# Mutating a minibinder against snail PAMN-1

The target was the probable peptidyl-glycine alpha-amidating monooxygenase pamn-1 isoform X1 of Biomphalaria glabrata, or possibly one domain of it.

Target sequence: MCKNSHPVILFAQAKNAPPTILPKDAEDEDHSGLKIYVTHKKQPYVAGVFFLASASFTIPQGHSSFPVDVGCRFSKEKSIFPFAYKPHAHGLGRDITGYQYNGSYHEIDKGHPQWPQTFYPVTNKIEVKNGDYLLGRCTYDSTSMDCPVNVGSTGNDEMCNFYIVFYTDSSVQEPYGECLGTARAEF

Starting binder, 67 residues: MLDIEVSFEGSKVEAEVERDEEKDEVYVYFKNPKIKSEDILMIIFLILNAIAKKFGVHILGVESIKR

The predicted pose of the binder on its target:
Amino acid sequence: MCKNSHPVILFAQAKNAPPTILPKDAEDEDHSGLKIYVTHKKQPYVAGVFFLASASFTIPQGHSSFPVDVGCRFSKEKSIFPFAYKPHAHGLGRDITGYQYNGSYHEIDKGHPQWPQTFYPVTNKIEVKNGDYLLGRCTYDSTSMDCPVNVGSTGNDEMCNFYIVFYTDSSVQEPYGECLGTARAEF
Amino acid sequence: MLDIEVSFEGSKVEAEVERDEEKDEVYVYFKNPKIKSEDILMIIFLILNAIAKKFGVHILGVESIKR
């Protein structure tokens, strides 16, 4: 039963300033529509999202901490600056960590996928530049399982998703993209 | 009212759009959305991009509403 219609503000951008995440009500959200605040005045920044996900994996049964890696090379000309994230997995997920890699690993943030399914502020100040890698690692506890668990959309399947909400130069036309599993282990 | 449609990885939203020029607000009302929980964020940003292009505006913020 859908319980809640409280307003949920993903982000707010003060005029001529970077966007920031705003406090958000409890996880019981009703998304029947959007109220969008706009302006005709040019802004220096635009908000966007990058979707890190694995396209294929299997979690063997009986492991207390099984890793799944995701990622890709960031090839956009303009840098992005993460300010919020959302970790998502199903019931076996224990940790999802996102990284920027430029020759060494820099943690963007980490979260517990059993937390309320909402956006959390990024506390580390990270710039992701053209040529860097966006990487993610999900860890699972499958000790309660008698059989392997595959990636999928149902509660009997698992996921490894890490959403990065960022701001970037407002000249960027399509401030969104996806990273589907191509950068695992090899980075 | 104007209609828009966005889709991502099998999730789809069609919506009615209402602009309030006096308040610098745009309202998007979903019509029979088929959105997987993992696609909601991407769908929202695709909608924001469509609205920015449609009205030649910059997005200052977004919140959910109940119709």
């Amino acid at each position: 039963m859908c319980k809640n219609s409280h307003p949920v503000i993903l982000f707010a951008q003060a005029k001529n300033a970077p966007p920031t995440i705003l406090p958000k009500d409890a996880e019981d959200e009703d998304h029947s529509g959007l109220k969008i605040y706009v302006t005709h005045k040019k802004q220096p920044y635009v908000a966007g999202v990058f979707f890190l996900a694995s396209a294929s994996f299997t979690i063997p049964q009986g492991h207390s901490s099984f890793p799944v890696d995701v990622g890709c090379r960031f090839s956009k000309e303009k840098s992005i600056f993460p300010f919020a994230y959302k970790p998502h997995a199903h019931g076996l997920g224990r940790d999802i960590t996102g990284y920027q890699y430029n020759g060494s690993y820099h943690e963007i943030d980490k979260g517990h996928p059993q937390w309320p399914q909402t956006f959390y502020p990024v506390t580390n100040k990270i710039e992701v530049k053209n040529g860097d890698y966006l990487l993610g690692r999900c860890t699972y506890d499958s000790t309660s399982m008698d059989c392997p668990v595959n990636v999928g959309s149902t509660g009997n399947d698992e996921m490894c998703n890490f959403y990065i909400v960022f701001y970037t130069d407002s000249s960027v036309q399509e401030p969104y993209g996806e990273c589907l599993g191509t950068a695992r282990a090899e980075f | 009212m104007l209609d828009i449609e966005v889709s991502f990885e099998g999730s789809k939203v069609e919506a009615e759009v209402e602009r309030d020029e006096e308040k610098d607000e745009v309202y998007v009302y979903f019509k029979n959305p088929k959105i997987k929980s993992e696609d909601i964020l991407m769908i929202i940003f695709l909608i924001l991009n469509a609205i920015a292009k449609k009205f030649g505006v910059h997005i200052l913020g977004v919140e959910s509403i109940k119709r």

The site centred on the target strand from S32 to T39, which paired with binder strands 3 and 4 through backbone hydrogen bonds. The binder's helix lay against a largely hydrophobic surface that included target F11, L34, I36, V49 and Y163.

All structures and binding effects here are computed estimates, still to be tested by experiment. Each mutant was made from, and compared with, the best design so far, called the working design.

## 1. S37->D, I44->L and F45->L

In the binder's helix, S37 grazed target K86, I44 met target L10 and L34, and F45 covered target F11, A47, G48, V49 and V165. The modelled interface deteriorated, and the mutant was dropped.

D37 found no steady partner, L44 only brushed target L34, and L45 retained just target G48 and V49. Losing the broad aromatic ring probably loosened the packing, although its effect was not isolated.

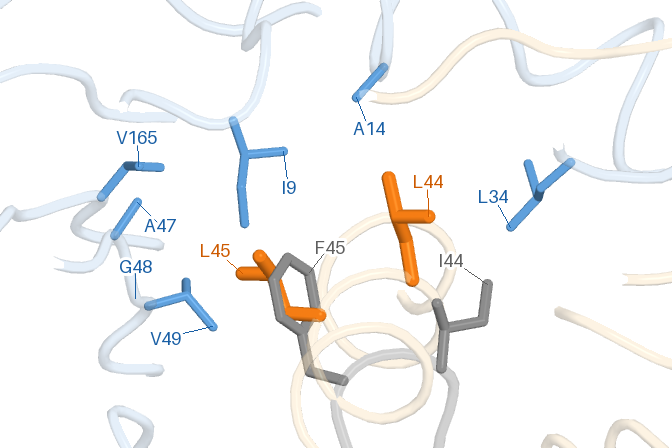
F45->L and I44->L near target L34, G48 and V49, with old side chains gray, new ones orange and target residues blue. The close-ups each come from a single predicted structure, whose polar contacts are dashed; the discussion ignores those that don't recur across predictions.

## 2. L48->W

Helix residue L48 rested against target F11 and I36. With tryptophan there, the design was expected to be a weaker binder, so leucine stayed.

W48 kept target F11 but exchanged I36 for A47, while binder F8 lost target F51 and E178. The bulky indole may have shifted how the binder sat.

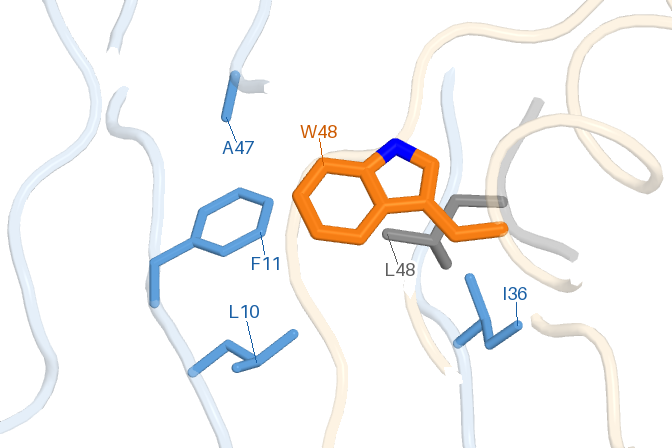
L48->W among target F11, I36 and A47.

## 3. Y27->S, V57->S and E63->Q

Y27 in strand 3 leaned on target K35, and loop residue V57 on target V38, T39 and H40. E63 in strand 4 formed a salt bridge with target K35 and a hydrogen bond with Y37. Together the mutations made the modelled interface deteriorate, and none was kept.

S27 hardly reached the target, S57 held only target V38, and Q63 kept its hydrogen bonds without the salt bridge. Reduced packing by the small serines was a plausible cause.

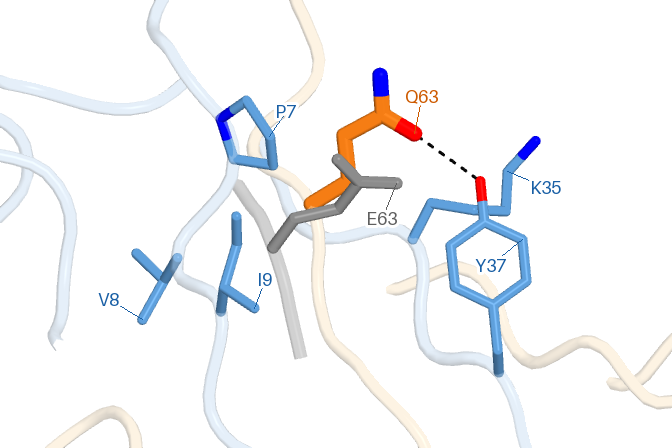
E63->Q beside target I9, K35 and Y37.

## 4. S37->L

Helix residue S37 had only a glancing contact with target K86. Leucine left predicted binding about the same and was not adopted.

L37 reached target H31 and L34, but binder I47 and I51 lost their contacts, perhaps cancelling the gain.

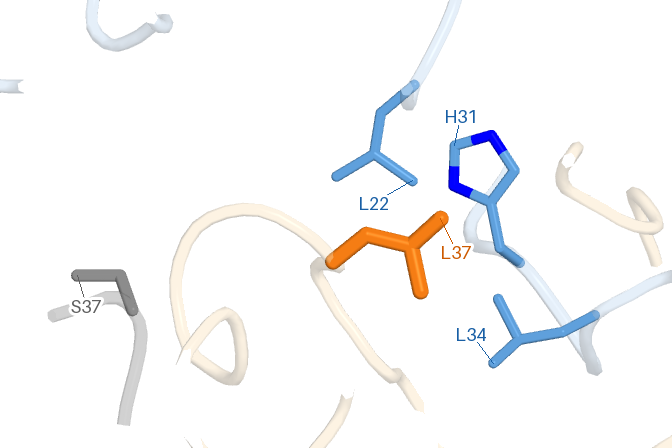
S37->L near target H31 and L34, with the old binder laid onto the new pose.

## 5. Y27->F

The ring of Y27 in strand 3 lay along target K35. Removing its hydroxyl made little difference to the modelled interface, and tyrosine remained.

F27 made the same contact, suggesting that the hydroxyl contributed little.

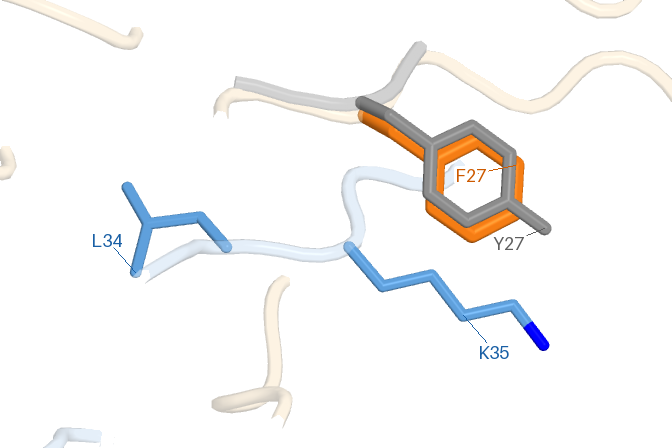
Y27->F beside target L34 and K35.

## 6. E38->D, I51->L and K66->I

In the helix, E38 touched target M159 and had a backbone hydrogen bond to Y163, while I51 met target I36. Loop residue K66 skimmed target D30 and S32. The mutant was expected to bind about as well, and the working design stood.

D38 kept the hydrogen bond and met target H88, L51 eased away from target I36, and I66 reached target E29 and H31. These gains and losses may have balanced.

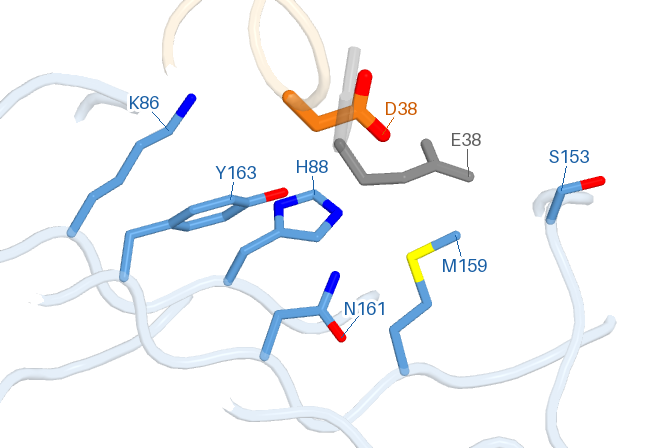
E38->D near target H88, M159 and Y163.

## 7. G56->L, G61->V and V62->Y

Loop residue G56 lay at the fringe of target H40. In strand 4, G61 paired with the backbone of target Y37, while V62 paired with target L10 and touched F11 and L34. The modelled interface deteriorated, so the mutations were discarded.

L56 added little, and V61 gained packing against target A12 and Y37, but Y62 lost its backbone bond to target L10. Larger side chains probably crowded the paired strands.

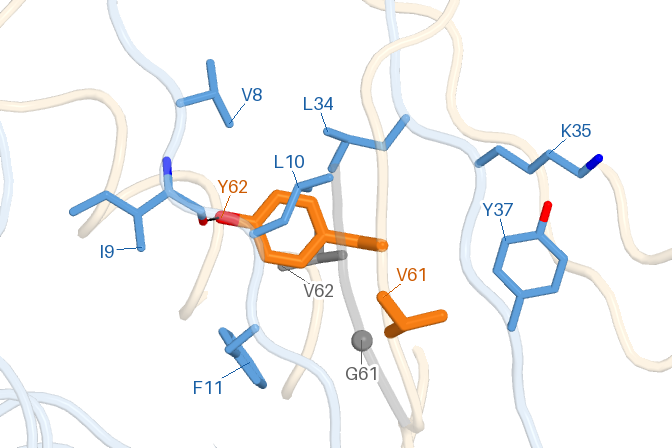
V62->Y and G61->V among target L10, F11, L34 and Y37.

## 8. V26->P, V28->L and S64->T

V26 and V28 in strand 3 and S64 in strand 4 made backbone hydrogen bonds with target I36, L34 and V8, respectively. This mutant was expected to be a far weaker binder and was rejected.

It could not be placed reliably on the target, so its contacts were unknown. Proline was the natural suspect, since it lacks an amide hydrogen and distorts strands, but the other mutations could have contributed.

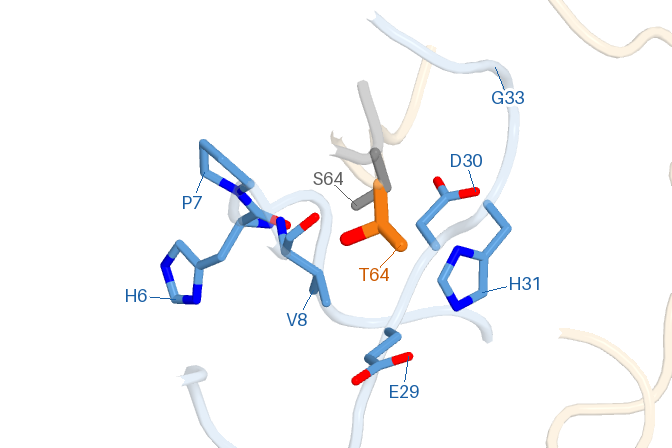
S64->T near target V8 and H31, with the mutant laid onto the earlier design's pose.

## 9. L48->V, N49->Q and L60->I

In the helix, L48 touched target F11 and I36, and N49 touched target Y176. L60 in strand 4 bonded to the backbones of target Q13 and Y37. The modelled interface deteriorated sharply, and nothing was carried forward.

V48 scarcely reached target I36, Q49 added target P175, and I60 lost the bond to target Q13. Together with the tryptophan result, this suggested that leucine's size suited position 48, though valine was not tested alone.

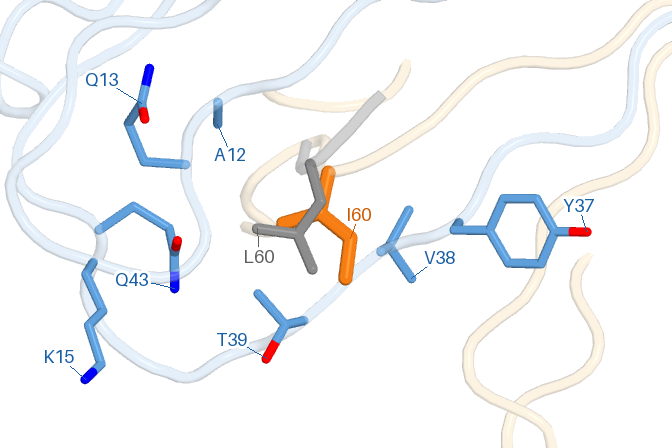
L60->I among target Q13, Y37, T39 and Q43.

## 10. L41->I

Helix residue L41 sat against target V49, F119, Y163 and V165. With isoleucine the modelled interface improved, and this mutant became the working design.

I41 kept target F119 and Y163 and reached F11. Isoleucine branches closer to the backbone than leucine, so it probably fitted this hydrophobic patch better at the same volume.

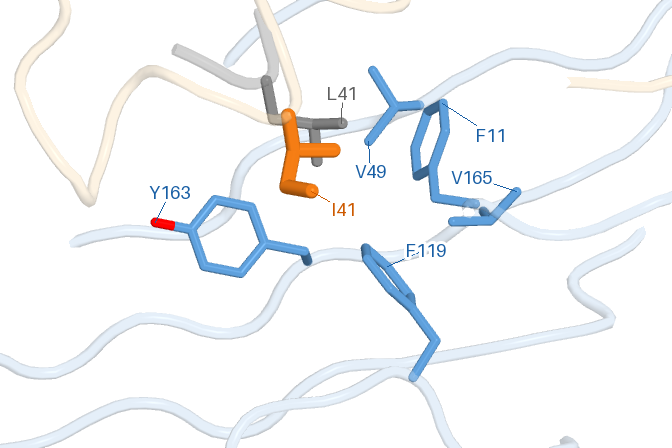
L41->I among target F11, V49, F119 and Y163.

## 11. F30->Y, L46->K and H58->D

F30 in strand 3 lay over target S32, G33 and L34, and helix residue L46 met target Y176. H58 in strand 4 paired with target T39 and touched K42 and Q43. The mutant was expected to be a stronger binder, and all three mutations joined I41 in the working design.

The new residues kept those contacts, and D58 added a hydrogen bond to the backbone of target Q43. Its negative charge may also have suited target K41 and K42, but no single mutation could be credited.

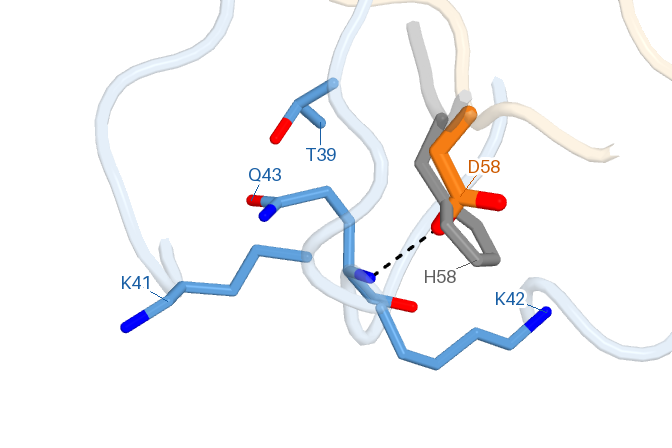
H58->D beside target T39, K41, K42 and Q43.

## 12. D58->N, G61->H and S64->D

Along strand 4, D58 bonded to target T39 and Q43, G61 paired with target Y37, and S64 now touched target H31. A large deterioration of the modelled interface followed, and the mutant was set aside.

N58 bonded to the backbone of target K41 in place of Q43, H61 leaned on target Y37, and D64 hydrogen-bonded to target H31. These contacts did not explain so large a loss, though crowding at position 61 was possible.

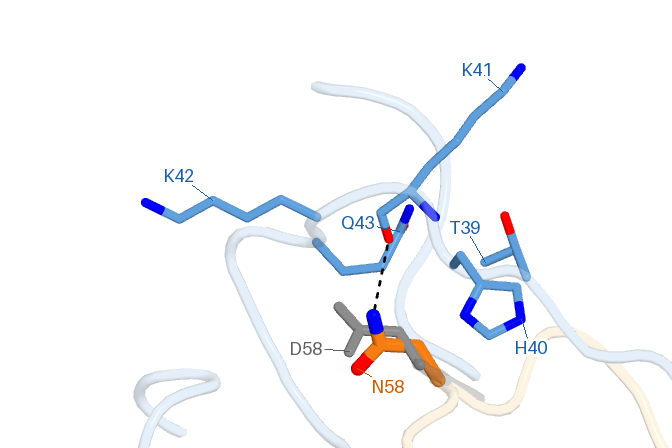
D58->N beside target T39, K41 and Q43.

## 13. D58->E

Binder D58 touched target K42 and bonded to T39 and Q43. Lengthening it left the modelled interface essentially level, and aspartate was retained.

E58 still touched all of these residues but lost the hydrogen bond to target Q43, which therefore seemed dispensable.

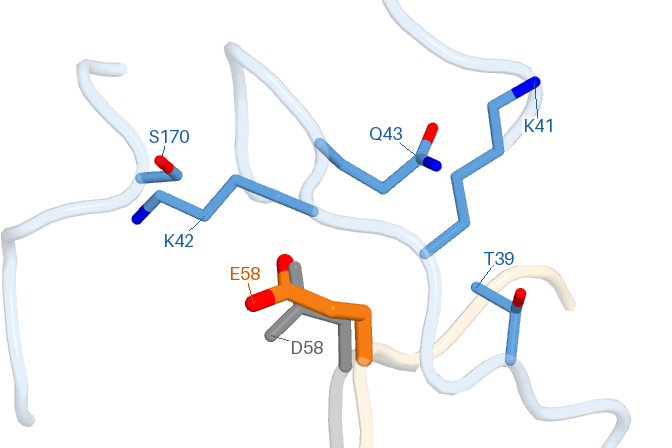
D58->E beside target T39, K42 and Q43.

## 14. D24->S, F45->M and I65->V

D24 in strand 3 paired with target V38, and helix residue F45 covered target F11, A47, G48 and V49. I65 in strand 4 lay along target G33 to K35. The prediction was a weaker binder, leaving the working design unchanged.

S24 and V65 preserved their predecessors' contacts, whereas M45 lost target F11 and A47, as L45 had. This again pointed to the aromatic ring without isolating it.

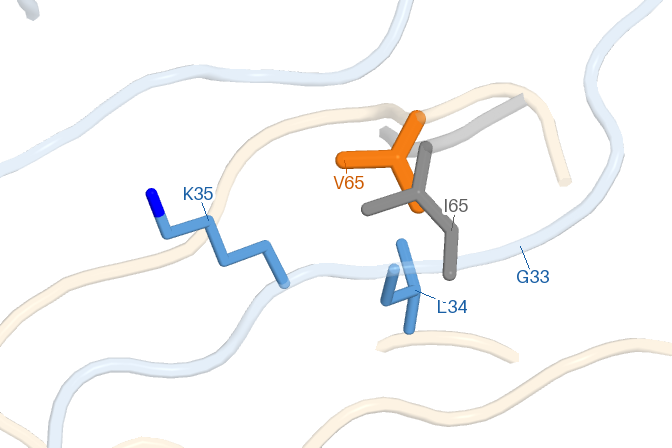
I65->V along target G33, L34 and K35.

## 15. E38->Q, I59->K and I65->M

Helix residue E38 contacted target M159 and Y163. In strand 4, I59 met target I36, and I65 met target G33 to K35. Expected binding hardly moved, and the mutations were not kept.

Q38 retained its bond to target Y163, K59 made only faint contacts, and M65 covered the same stretch as before. These positions appeared tolerant, unless opposing effects cancelled.

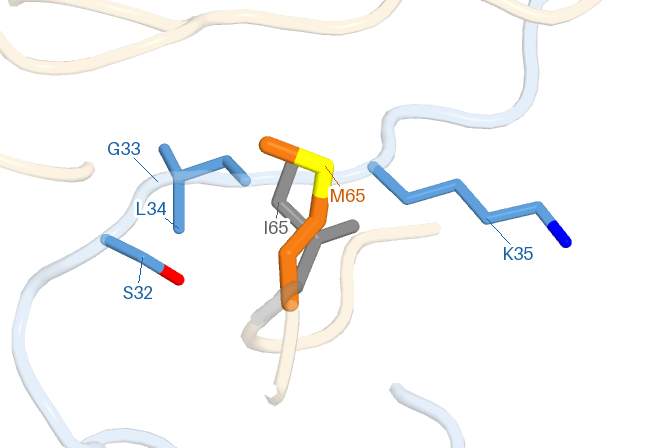
I65->M along target S32, G33, L34 and K35.

## 16. E63->D

E63 in strand 4 held target K35 through a backbone bond and a salt bridge, and hydrogen-bonded to target Y37. The modelled interface was about as good with aspartate, so glutamate stayed.

D63 kept the hydrogen bonds but lost the salt bridge, implying that this ion pair added little.

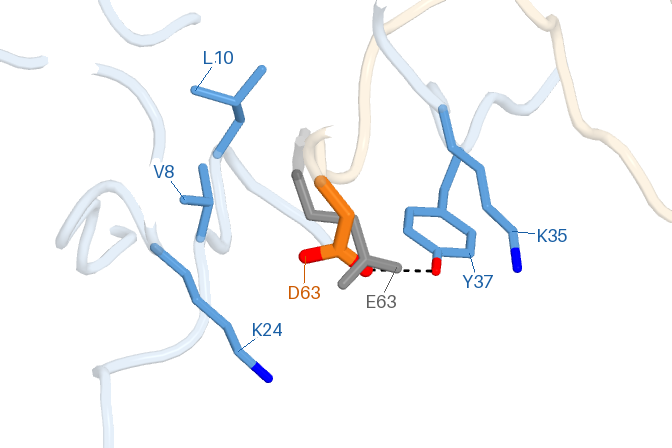
E63->D beside target K35 and Y37.

## The final design and what the target favored

The best design overall carried F30->Y, L41->I, L46->K and H58->D.

Final sequence: MLDIEVSFEGSKVEAEVERDEEKDEVYVYYKNPKIKSEDIIMIIFKILNAIAKKFGVDILGVESIKR

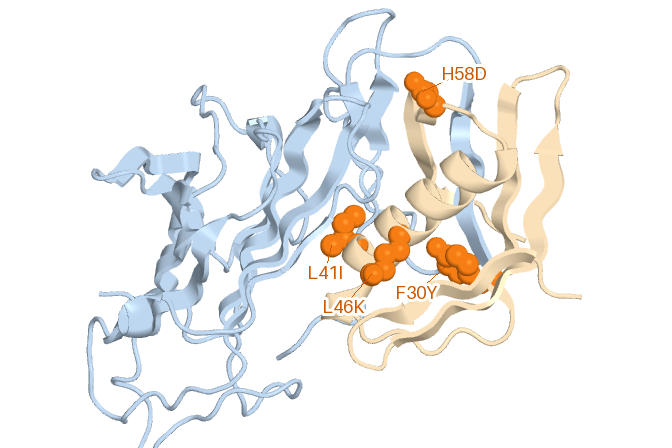
The final complex, with the target pale blue, the binder pale orange and the side chains that differ from the start as orange spheres.

The predictions favored a binder that paired with the target's S32 to T39 strand, through positions 24 to 30 and 58 to 65, and fitted its helix closely to the adjoining hydrophobic surface. In that helix, the clearest preference was for isoleucine at 41, against target F119 and Y163. Leucine appeared to suit 48, against target F11 and I36, and combined mutants suggested an aromatic ring at 45, over target A47 to V49.

Either acidic residue served at binder position 58, near target K42, while the hydroxyl at 27 and the salt bridge from 63 seemed optional. The predictions argued against tryptophan at 48 and, less certainly because mutations came together, against proline in a pairing strand, bulky residues at 61 and 62, and smaller side chains at 45 and 48.